Target, a cytotoxic translational repressor of a toxin-antitoxin stability system from Bacteroidota: MSFEVVITPVFKKLFKKLTKKYPSLKNELEVLIEKLSEEPDFGIPLGQNLYKIRISISSKNRGKSGGARVISFMLRREEEVYLVYIYDKSELDNLTKDEINSIIIELGLK
Starting binder, an antibody Fv with a heavy chain (HC) and a light chain (LC): VH: QVQLVETGGGLVQPGGSLRLSCEASEIALENYRLTWVRQAPGKGLEWVSLITTSGETYLSDSLKGRFTVSRDNSKNTMNLEMNSLRAGDTAVYYCARVDTDDPSGIDVWGQGTTVTVSS VL: AIQLTQSPSSLSASVGDRVTITCQATHDIGNALNWYQQKPGKAPKLLIYDASNLHTGVPSRFSGSGFGTTFTFTISSLQPEDIATYFCHQLYSLPYIFGPGTKVEIK

Modelled complex:
Amino acid sequence: MSFEVVITPVFKKLFKKLTKKYPSLKNELEVLIEKLSEEPDFGIPLGQNLYKIRISISSKNRGKSGGARVISFMLRREEEVYLVYIYDKSELDNLTKDEINSIIIELGLK
Amino acid sequence: QVQLVETGGGLVQPGGSLRLSCEASEIALENYRLTWVRQAPGKGLEWVSLITTSGETYLSDSLKGRFTVSRDNSKNTMNLEMNSLRAGDTAVYYCARVDTDDPSGIDVWGQGTTVTVSS
Amino acid sequence: AIQLTQSPSSLSASVGDRVTITCQATHDIGNALNWYQQKPGKAPKLLIYDASNLHTGVPSRFSGSGFGTTFTFTISSLQPEDIATYFCHQLYSLPYIFGPGTKVEIK
């Protein structure tokens, strides 16, 4: 059985802002959701069930890394993957582990 | 100058064990994900393992059950325990730092330590 | 798992030549591909990250391009010190996979 991909309120607000700038992100998210339902630990592990996933922004000027980043939180026992954060790499270099954990707590996931 | 130095390589018989260590200078390893990569004589690079800052470990599927990676942040080291060694494990073993989460890359490499598995 | 191929497996060129190496991935990996140089007896060095960005201190004759499944590495004017094996490396997801390498020699 595939994993449920849950769009969190924090992610939803950030994604809405980004798609106003970059409409192509809607298609990229649909592809990602399908991928995560089949491969819930997809991406690069950050530890503590957190993963970082790269998403392309096809219409954006190239920066050092370019594109967007998605932070996921995978709960294997519950068979759920939470999309907890998305950001434009050119506007934010990285989230710290403490910042991510604060978001997880705000969402009631810990 | 940031340096990683591997030790513990050597000649070992099939079925034997070795422990490799990677020690860093000029860098606190606790802030980085770390990886082992190996290279058989005349061959390409093969990923062995990753260990996160929190200590979660990921190994290449073919090495699970025989190899264990660990870190000791108080000694600023990473270790690779190798058991049930086979001829196919003969390689130079590099420890390396995975850069920050983004940009991601293996940007600091040790000189490597040689493991030879020979009867 | 994501697999990488490289072509050619080896090449010989003259000083000043343009050299092009291709890396192919079995899956769409976006721009998550790096290039490494390995000189004989030495550890690899990172040259290009995220398909097209030069790592600090890398000469401008090195460049990369590509997105998705096909990536190109170029040396615009080959120098004697560029004799090495060049590897692509995908960092889109674990397990990390390296290409088989391309050996570059001077004629």

Toxins of this kind halt bacterial growth by blocking protein synthesis until a partner antitoxin neutralizes them. Residues were numbered sequentially along each chain, not by an antibody scheme. All structures here were computed, and each effect was judged from how a structure prediction model scored the interface; nothing was measured.

The site on the target had two characters. One was greasy: Phe42, Ile44, Pro45 and Leu46, with Gly43 and Gly47 close by. The other was basic: Lys52, Arg54, Arg69, Lys89 and Lys97. In the starting model, HC Leu50 and LC Leu94 covered the target's Pro45, LC Tyr92 lay against its Phe42, and HC Asp101, HC Asp102 and LC Asp50 answered its positive charges.

Each design below was compared with the parent sequence, meaning the best design up to that point. Mutations were carried forward only when they gave a new parent.

## Design 1

Binding to the target after HC Leu50Ala and LC Tyr92Trp: predicted to be reduced, tentatively. In the parent sequence, HC Leu50 (CDR-H2) rested on the target's Pro45, and LC Tyr92 (CDR-L3) on its Phe42. The model placed neither new side chain reliably, so no replacement contacts could be described. Alanine probably covered less of Pro45 than leucine had, but the two mutations came together and their shares could not be separated. The parent stayed as it was.

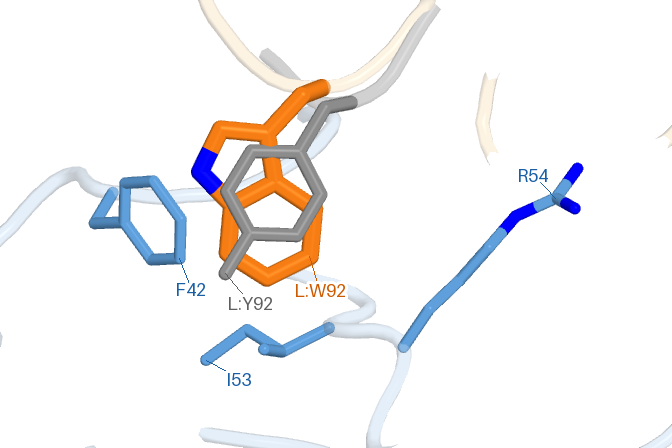
Close-up of LC Tyr92Trp laid onto the earlier design's pose, with the old side chain in gray, the new one in orange and the target's Phe42, Ile53 and Arg54 in blue. Each close-up shows one of several predicted models, with close polar atoms joined by dashes; some don't hold up in repeat predictions, and the text doesn't count them.

## Design 2

Where LC Ser93Phe and LC Leu94Phe were made, this binder's predicted affinity slipped. Both positions sat in CDR-L3. Ser93 had nestled against the target's Phe42 and Gly43, while Leu94 had covered its Pro45. The new rings had no dependable position in the model. Two large aromatic groups side by side may have been too bulky for this stretch, though the pair did not show which one mattered. Neither was kept.

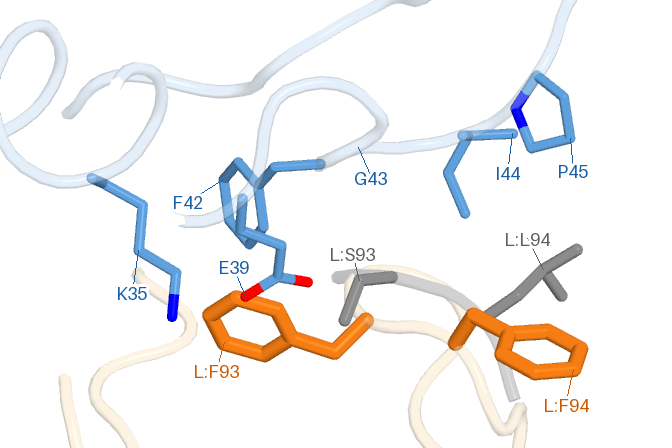
Close-up of LC Ser93Phe and LC Leu94Phe laid onto the earlier design's pose, near the target's Phe42, Gly43, Ile44 and Pro45.

## Design 3

Binding to the target was assessed for the HC Thr100Ile variant, which was predicted to bind less strongly than the parent sequence. Thr100, in CDR-H3, had made only a glancing contact with the target's Asn94. The isoleucine could not be placed with confidence. The mutation exchanged a polar side chain for a greasy one, but so slight a starting contact did not explain the result. Thr100 was retained.

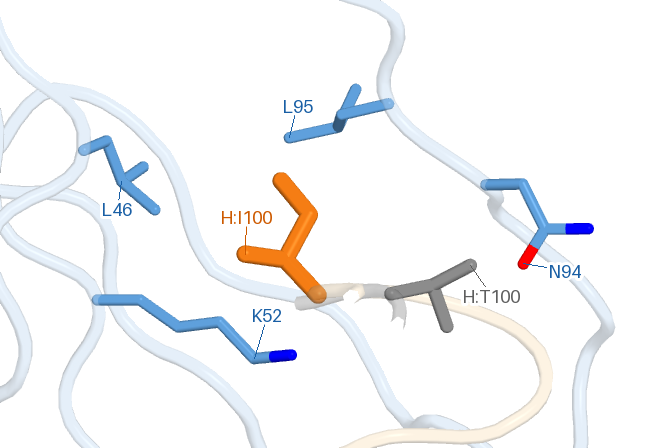
Close-up of HC Thr100Ile, with the target's Leu46, Lys52, Asn94 and Leu95.

## Design 4

In the variant with HC Glu56Asp, HC Asp101Ser, LC Ser52Gly and LC Leu94Pro, predicted recognition of the target was poorer. Glu56 (CDR-H2) had lain against the target's Gly47 and hydrogen-bonded to the backbone of Gln48. Asp101 (CDR-H3) had touched Leu46 and formed a salt bridge with Lys52. LC Leu94 had covered Pro45, whereas LC Ser52 (CDR-L2) had no lasting contact. None of the new residues was placed reliably. Serine could not replace the charge of Asp101, a plausible part of the loss, but four mutations at once left the cause open. All four were dropped.

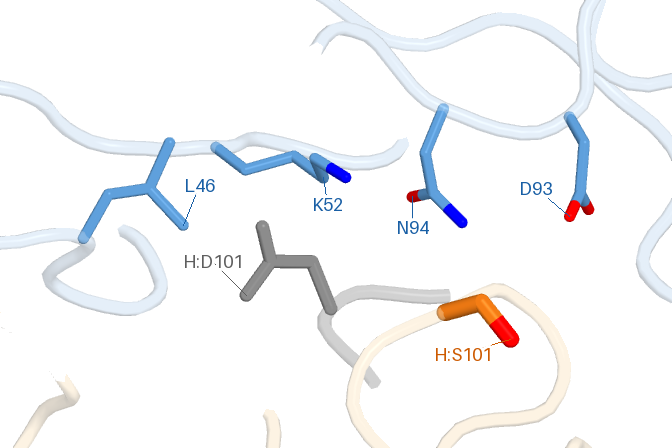
Close-up of HC Asp101Ser laid onto the earlier design's pose, near the target's Leu46, Lys52, Asp93 and Asn94.

## Design 5

Owing to HC Asp102His, the complex weakened, according to the prediction. Asp102, in CDR-H3, had been a busy residue: it formed salt bridges with the target's Arg54 and Arg69, lay against Arg69 and Lys89, and made hydrogen bonds from its own backbone to Lys89 and Asn94. The histidine had no trustworthy position. Losing a negative charge in the middle of a basic patch probably contributed. Asp102 stayed.

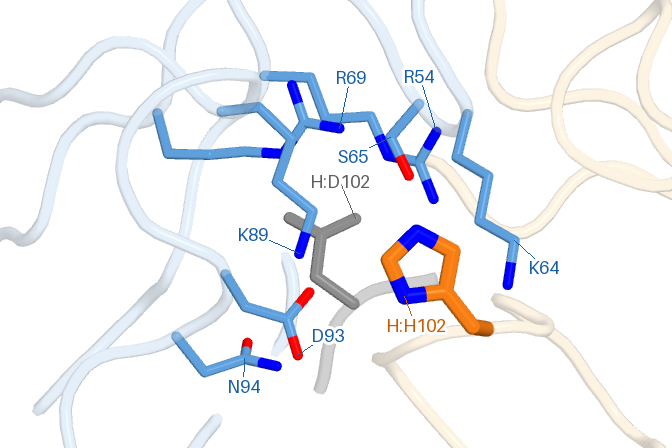
Close-up of HC Asp102His laid onto the earlier design's pose, near the target's Arg54, Arg69, Lys89 and Asn94.

## Design 6

The likely effect of HC Asp102His, LC Tyr49Glu, LC Leu91Ser and LC Tyr92Arg was that binding got weaker. Asp102 and its salt bridges were described above, and LC Tyr92 still lay on the target's Phe42. LC Leu91 (CDR-L3) had only brushed Ile44 and Arg54, and LC Tyr49, a framework residue, had no steady contact. The model was unsure of all four replacements. Asp102His had already been unfavorable alone, so it may have contributed here too; the other three could not be judged. The parent was unchanged.

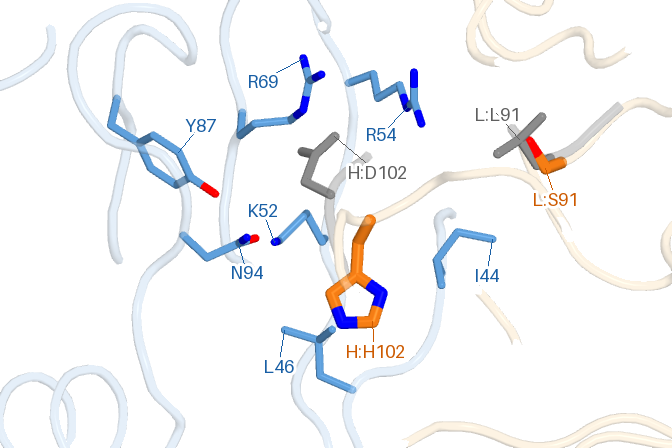
Close-up of HC Asp102His and LC Leu91Ser laid onto the earlier design's pose, near the target's Ile44, Lys52, Arg54 and Arg69.

## Design 7

Binding to the target after HC Thr52Ala: predicted to be reduced, tentatively. Thr52, in CDR-H2, had rested against the target's Gly47. No firm position emerged for the alanine. Being smaller, it may have filled the space beside Gly47 less well. Threonine was kept.

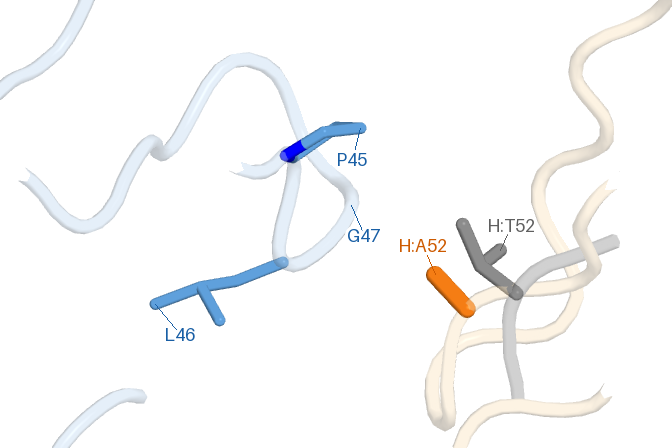
Close-up of HC Thr52Ala, with the target's Pro45, Leu46 and Gly47.

## Design 8

Where HC Thr53Asp was made, this binder's predicted affinity climbed. Thr53, in CDR-H2, had hydrogen-bonded to the target's Lys97. Aspartate faced the same lysine and formed a salt bridge instead. Opposite charges probably suited this spot better than a neutral polar pair. As the only mutation in the design, it could take the credit, and it passed into the new parent.

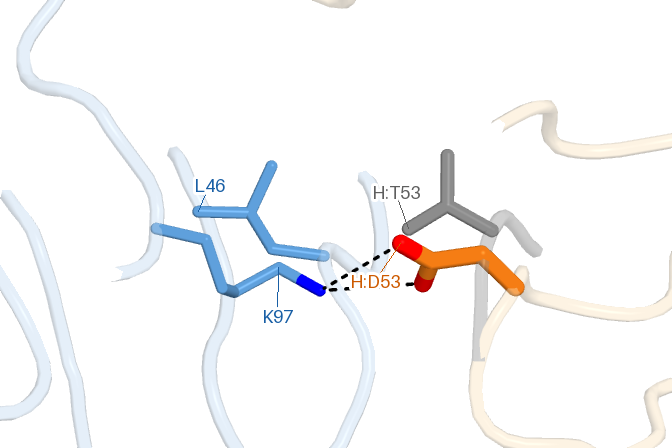
Close-up of HC Thr53Asp, with the target's Leu46 and Lys97.

## Design 9

Binding to the target was assessed for the LC Tyr92Asn variant, which was predicted to bind far less strongly than the parent sequence. In the new parent, Tyr92 lay against both Phe42 and Arg54 of the target. The asparagine was not placed with any certainty. It was smaller and more polar, so it probably gave Phe42 a poorer partner. Tyr92 remained.

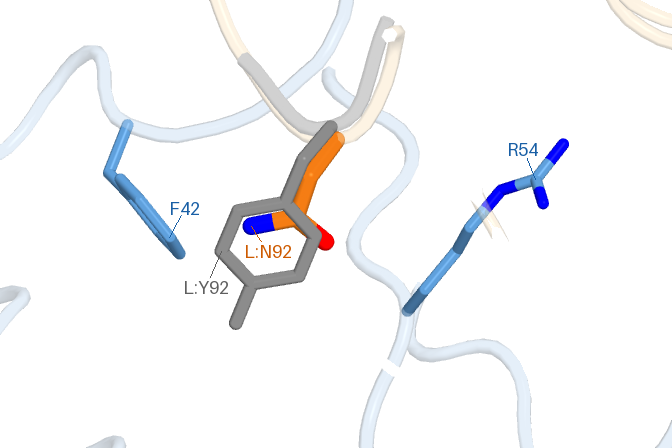
Close-up of LC Tyr92Asn, with the target's Phe42 and Arg54.

## Design 10

In the variant with HC Asp101Glu, HC Asp102Tyr, LC Tyr92Leu and LC Ser93Leu, predicted recognition of the target was much poorer. Asp101 had touched the target's Leu46 and bridged to Lys52, and Asp102 had bridged to Arg54 and Arg69. On the light chain, Tyr92 had covered Phe42 and Arg54, and Ser93 had met Phe42 and Gly43. None of the four new side chains settled in the model. Tyrosine at 102 removed a negative charge from the basic patch, a likely contributor, but the effects could not be divided. Nothing was carried forward.

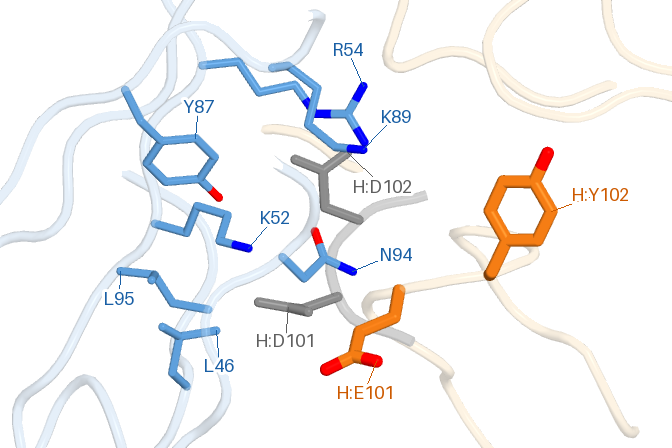
Close-up of HC Asp102Tyr and HC Asp101Glu laid onto the earlier design's pose, near the target's Lys52, Arg54, Lys89 and Asn94.

## Design 11

Owing to HC Asp102Tyr, HC Ser104Gly, LC Leu94Tyr and LC Tyr96Ser, the complex weakened greatly, according to the prediction. Asp102 again gave up its charge opposite the target's arginines, and LC Leu94 its cover on Pro45. HC Ser104 had made only light contact with Arg54, as had LC Tyr96 with Ile44. The replacements had no reliable positions. The lost charge at 102 was again a reasonable suspect, without proof from a group of four. The parent stood.

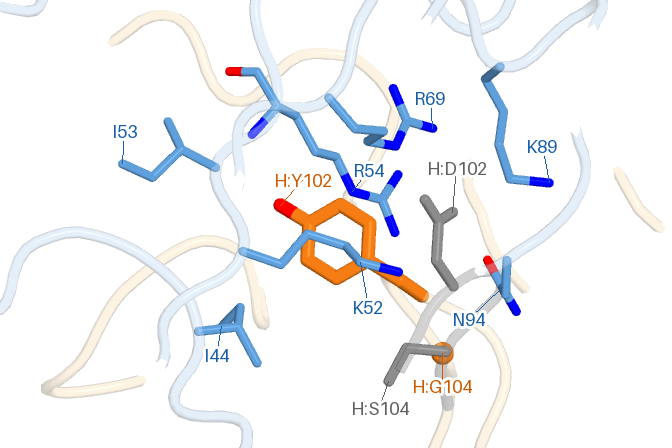
Close-up of HC Asp102Tyr and HC Ser104Gly laid onto the earlier design's pose, near the target's Lys52, Arg54, Arg69 and Lys89.

## Design 12

The likely effect of HC Ser54Asn, HC Glu56Gln, HC Asp101Ala and LC Tyr92Gln was that binding got much weaker. Ser54 had grazed the target's Gly47 and Gln48, and Glu56 had hydrogen-bonded to the backbone of Gln48. Asp101 had bridged to Lys52, and LC Tyr92 had covered Phe42 and Arg54. The model could not settle the new residues. Polar glutamine probably suited Phe42 less well than tyrosine had, but the other changes were inseparable from it. All were set aside.

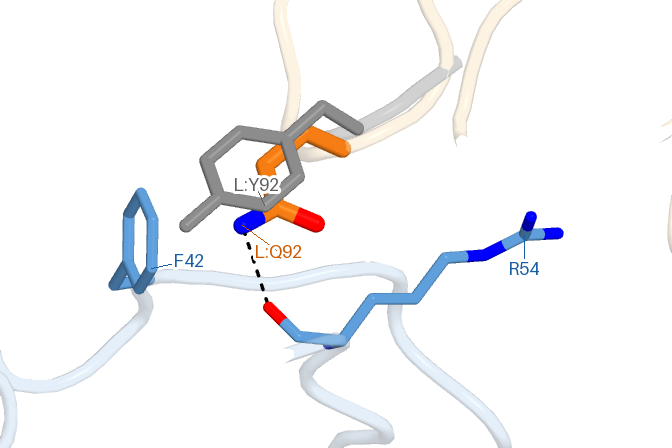
Close-up of LC Tyr92Gln, with the target's Phe42 and Arg54.

## Design 13

Binding to the target after LC Leu91Thr: predicted to be improved, tentatively. Leucine and threonine alike made only slight contact with the target's Ile44 and Arg54. The one recorded gain lay elsewhere, where HC Asp102 added a salt bridge with Lys89. How a light-chain mutation might have led to that was not evident from the contacts. Thr91 joined the parent.

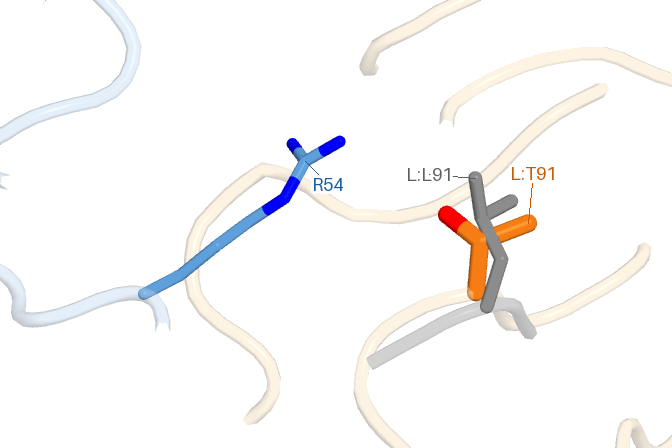
Close-up of LC Leu91Thr, with the target's Arg54.

## Design 14

Where HC Asp102Glu was made, this binder's predicted affinity slipped. Aspartate had bridged to the target's Arg54, Arg69 and Lys89. Glutamate kept the bridges to Arg69 and Lys89, lost the one to Arg54 and gained one to Lys52. The charge was the same, so the longer side chain probably suited this position less well. Asp102 was kept.

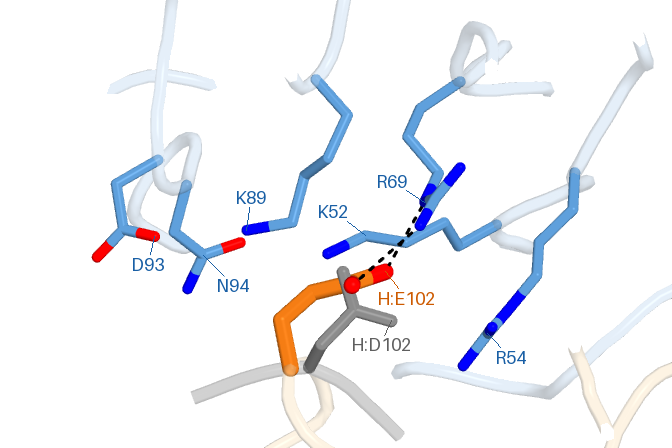
Close-up of HC Asp102Glu, with the target's Lys52, Arg54, Arg69 and Lys89.

## Design 15

Binding to the target was assessed for the variant with HC Glu56Asp and LC Ser93Thr, which was predicted to bind more strongly than the parent sequence. Asp56 preserved both the contact with the target's Gly47 and the hydrogen bond to the backbone of Gln48. Thr93 stayed on Phe42, also met Gly43 and hydrogen-bonded to its backbone. Elsewhere, HC Tyr58 lost a hydrogen bond to Tyr51. The new contacts at 93 may have helped, but the pair was not separated. Both mutations were carried forward.

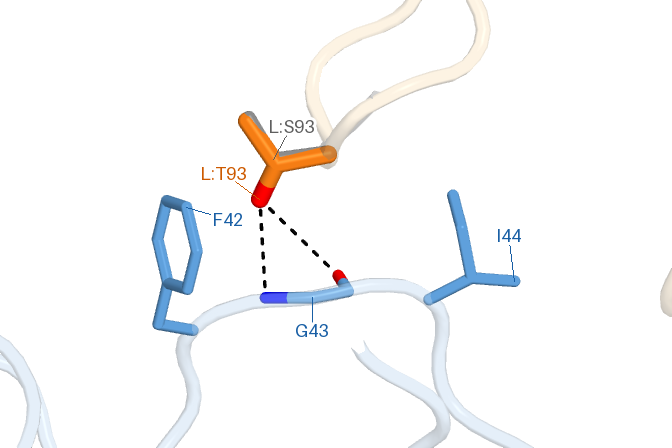
Close-up of LC Ser93Thr, with the target's Phe42, Gly43 and Ile44.

## Design 16

In the variant with HC Arg33Tyr, HC Thr52Val, LC Gly30Ile and LC Tyr92Leu, predicted recognition of the target was better. Tyr33 (CDR-H1) kept the hydrogen bond to the backbone of the target's Pro45 and added contact with Leu46. Ile30 (CDR-L1) reached Arg54 and Ile55, where glycine had only grazed Ser56. Leu92 held on to Phe42 and Arg54, while Val52 touched its neighbors more lightly than threonine had. HC Asp101 lost its salt bridge with Lys52. Added nonpolar contact may have outweighed that loss, though no single mutation could be credited. All four entered the parent.

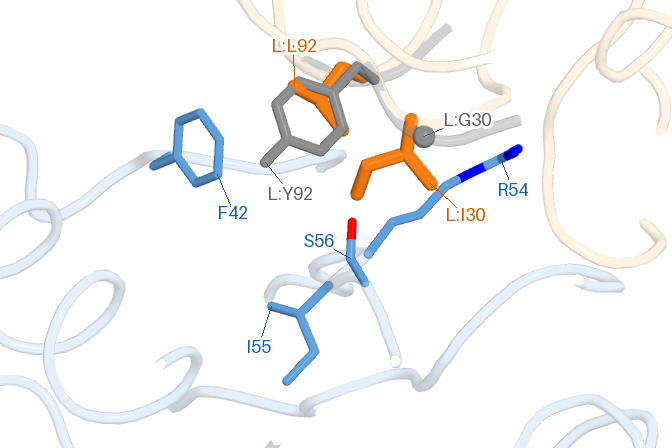
Close-up of LC Tyr92Leu and LC Gly30Ile, with the target's Phe42, Arg54, Ile55 and Ser56.

## Design 17

Owing to LC Thr93Ser, the complex stayed about as strong as before, according to the prediction. Serine met the target's Phe42 and Gly43 and hydrogen-bonded to the backbone of Gly43, just as threonine had. Both are small and carry a hydroxyl group, which probably explains the match. Thr93 was kept.

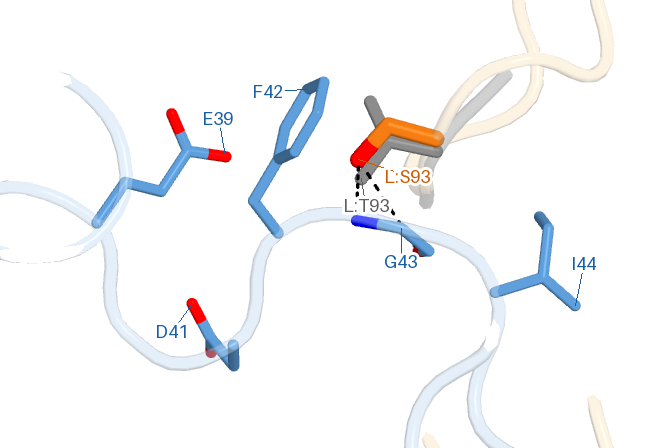
Close-up of LC Thr93Ser, with the target's Phe42, Gly43 and Ile44.

## The final sequence

The best design overall was the parent left by Design 16, predicted to bind far better than the start. It carried Arg33Tyr, Thr52Val, Thr53Asp and Glu56Asp in HC, and Gly30Ile, Leu91Thr, Tyr92Leu and Ser93Thr in LC.

Final binder: VH: QVQLVETGGGLVQPGGSLRLSCEASEIALENYYLTWVRQAPGKGLEWVSLIVDSGDTYLSDSLKGRFTVSRDNSKNTMNLEMNSLRAGDTAVYYCARVDTDDPSGIDVWGQGTTVTVSS VL: AIQLTQSPSSLSASVGDRVTITCQATHDIINALNWYQQKPGKAPKLLIYDASNLHTGVPSRFSGSGFGTTFTFTISSLQPEDIATYFCHQTLTLPYIFGPGTKVEIK

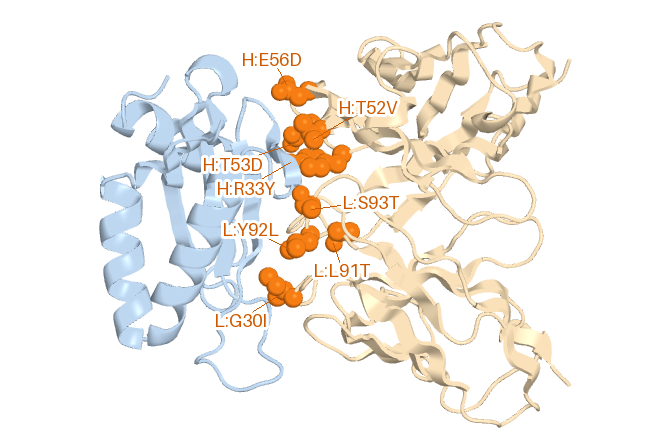
The whole final complex, with the target in pale blue, the binder in pale orange and the side chains that differ from the start as orange spheres.

## What this target wants from a binder

The predictions favored negative charge against the basic patch, at specific positions. HC 53 was best as aspartate, facing Lys97. HC 102 also favored aspartate: histidine and the longer glutamate each did worse alone, and tyrosine appeared only in groups that fared far worse. HC 101 was less clear, because its replacements always came in losing groups, yet the best design had lost that residue's salt bridge.

Around Phe42, the predictions favored a sizeable, largely nonpolar side chain at LC 92. Asparagine alone was far worse, while leucine appeared in one losing group and one winning group. LC 93 suited a small hydroxyl residue, serine or threonine; bulkier phenylalanine and leucine appeared only in losing groups.

Over Pro45, leucine at HC 50 and LC 94 remained the safest choice, although its replacements were never tested alone. At HC 56, aspartate and glutamate both held the backbone of Gln48. Tyrosine at HC 33 and isoleucine at LC 30 looked useful but were tested only together. The changes to avoid were removing the charge at HC 102, placing a small polar residue at LC 92, and, with less certainty, crowding LC 93.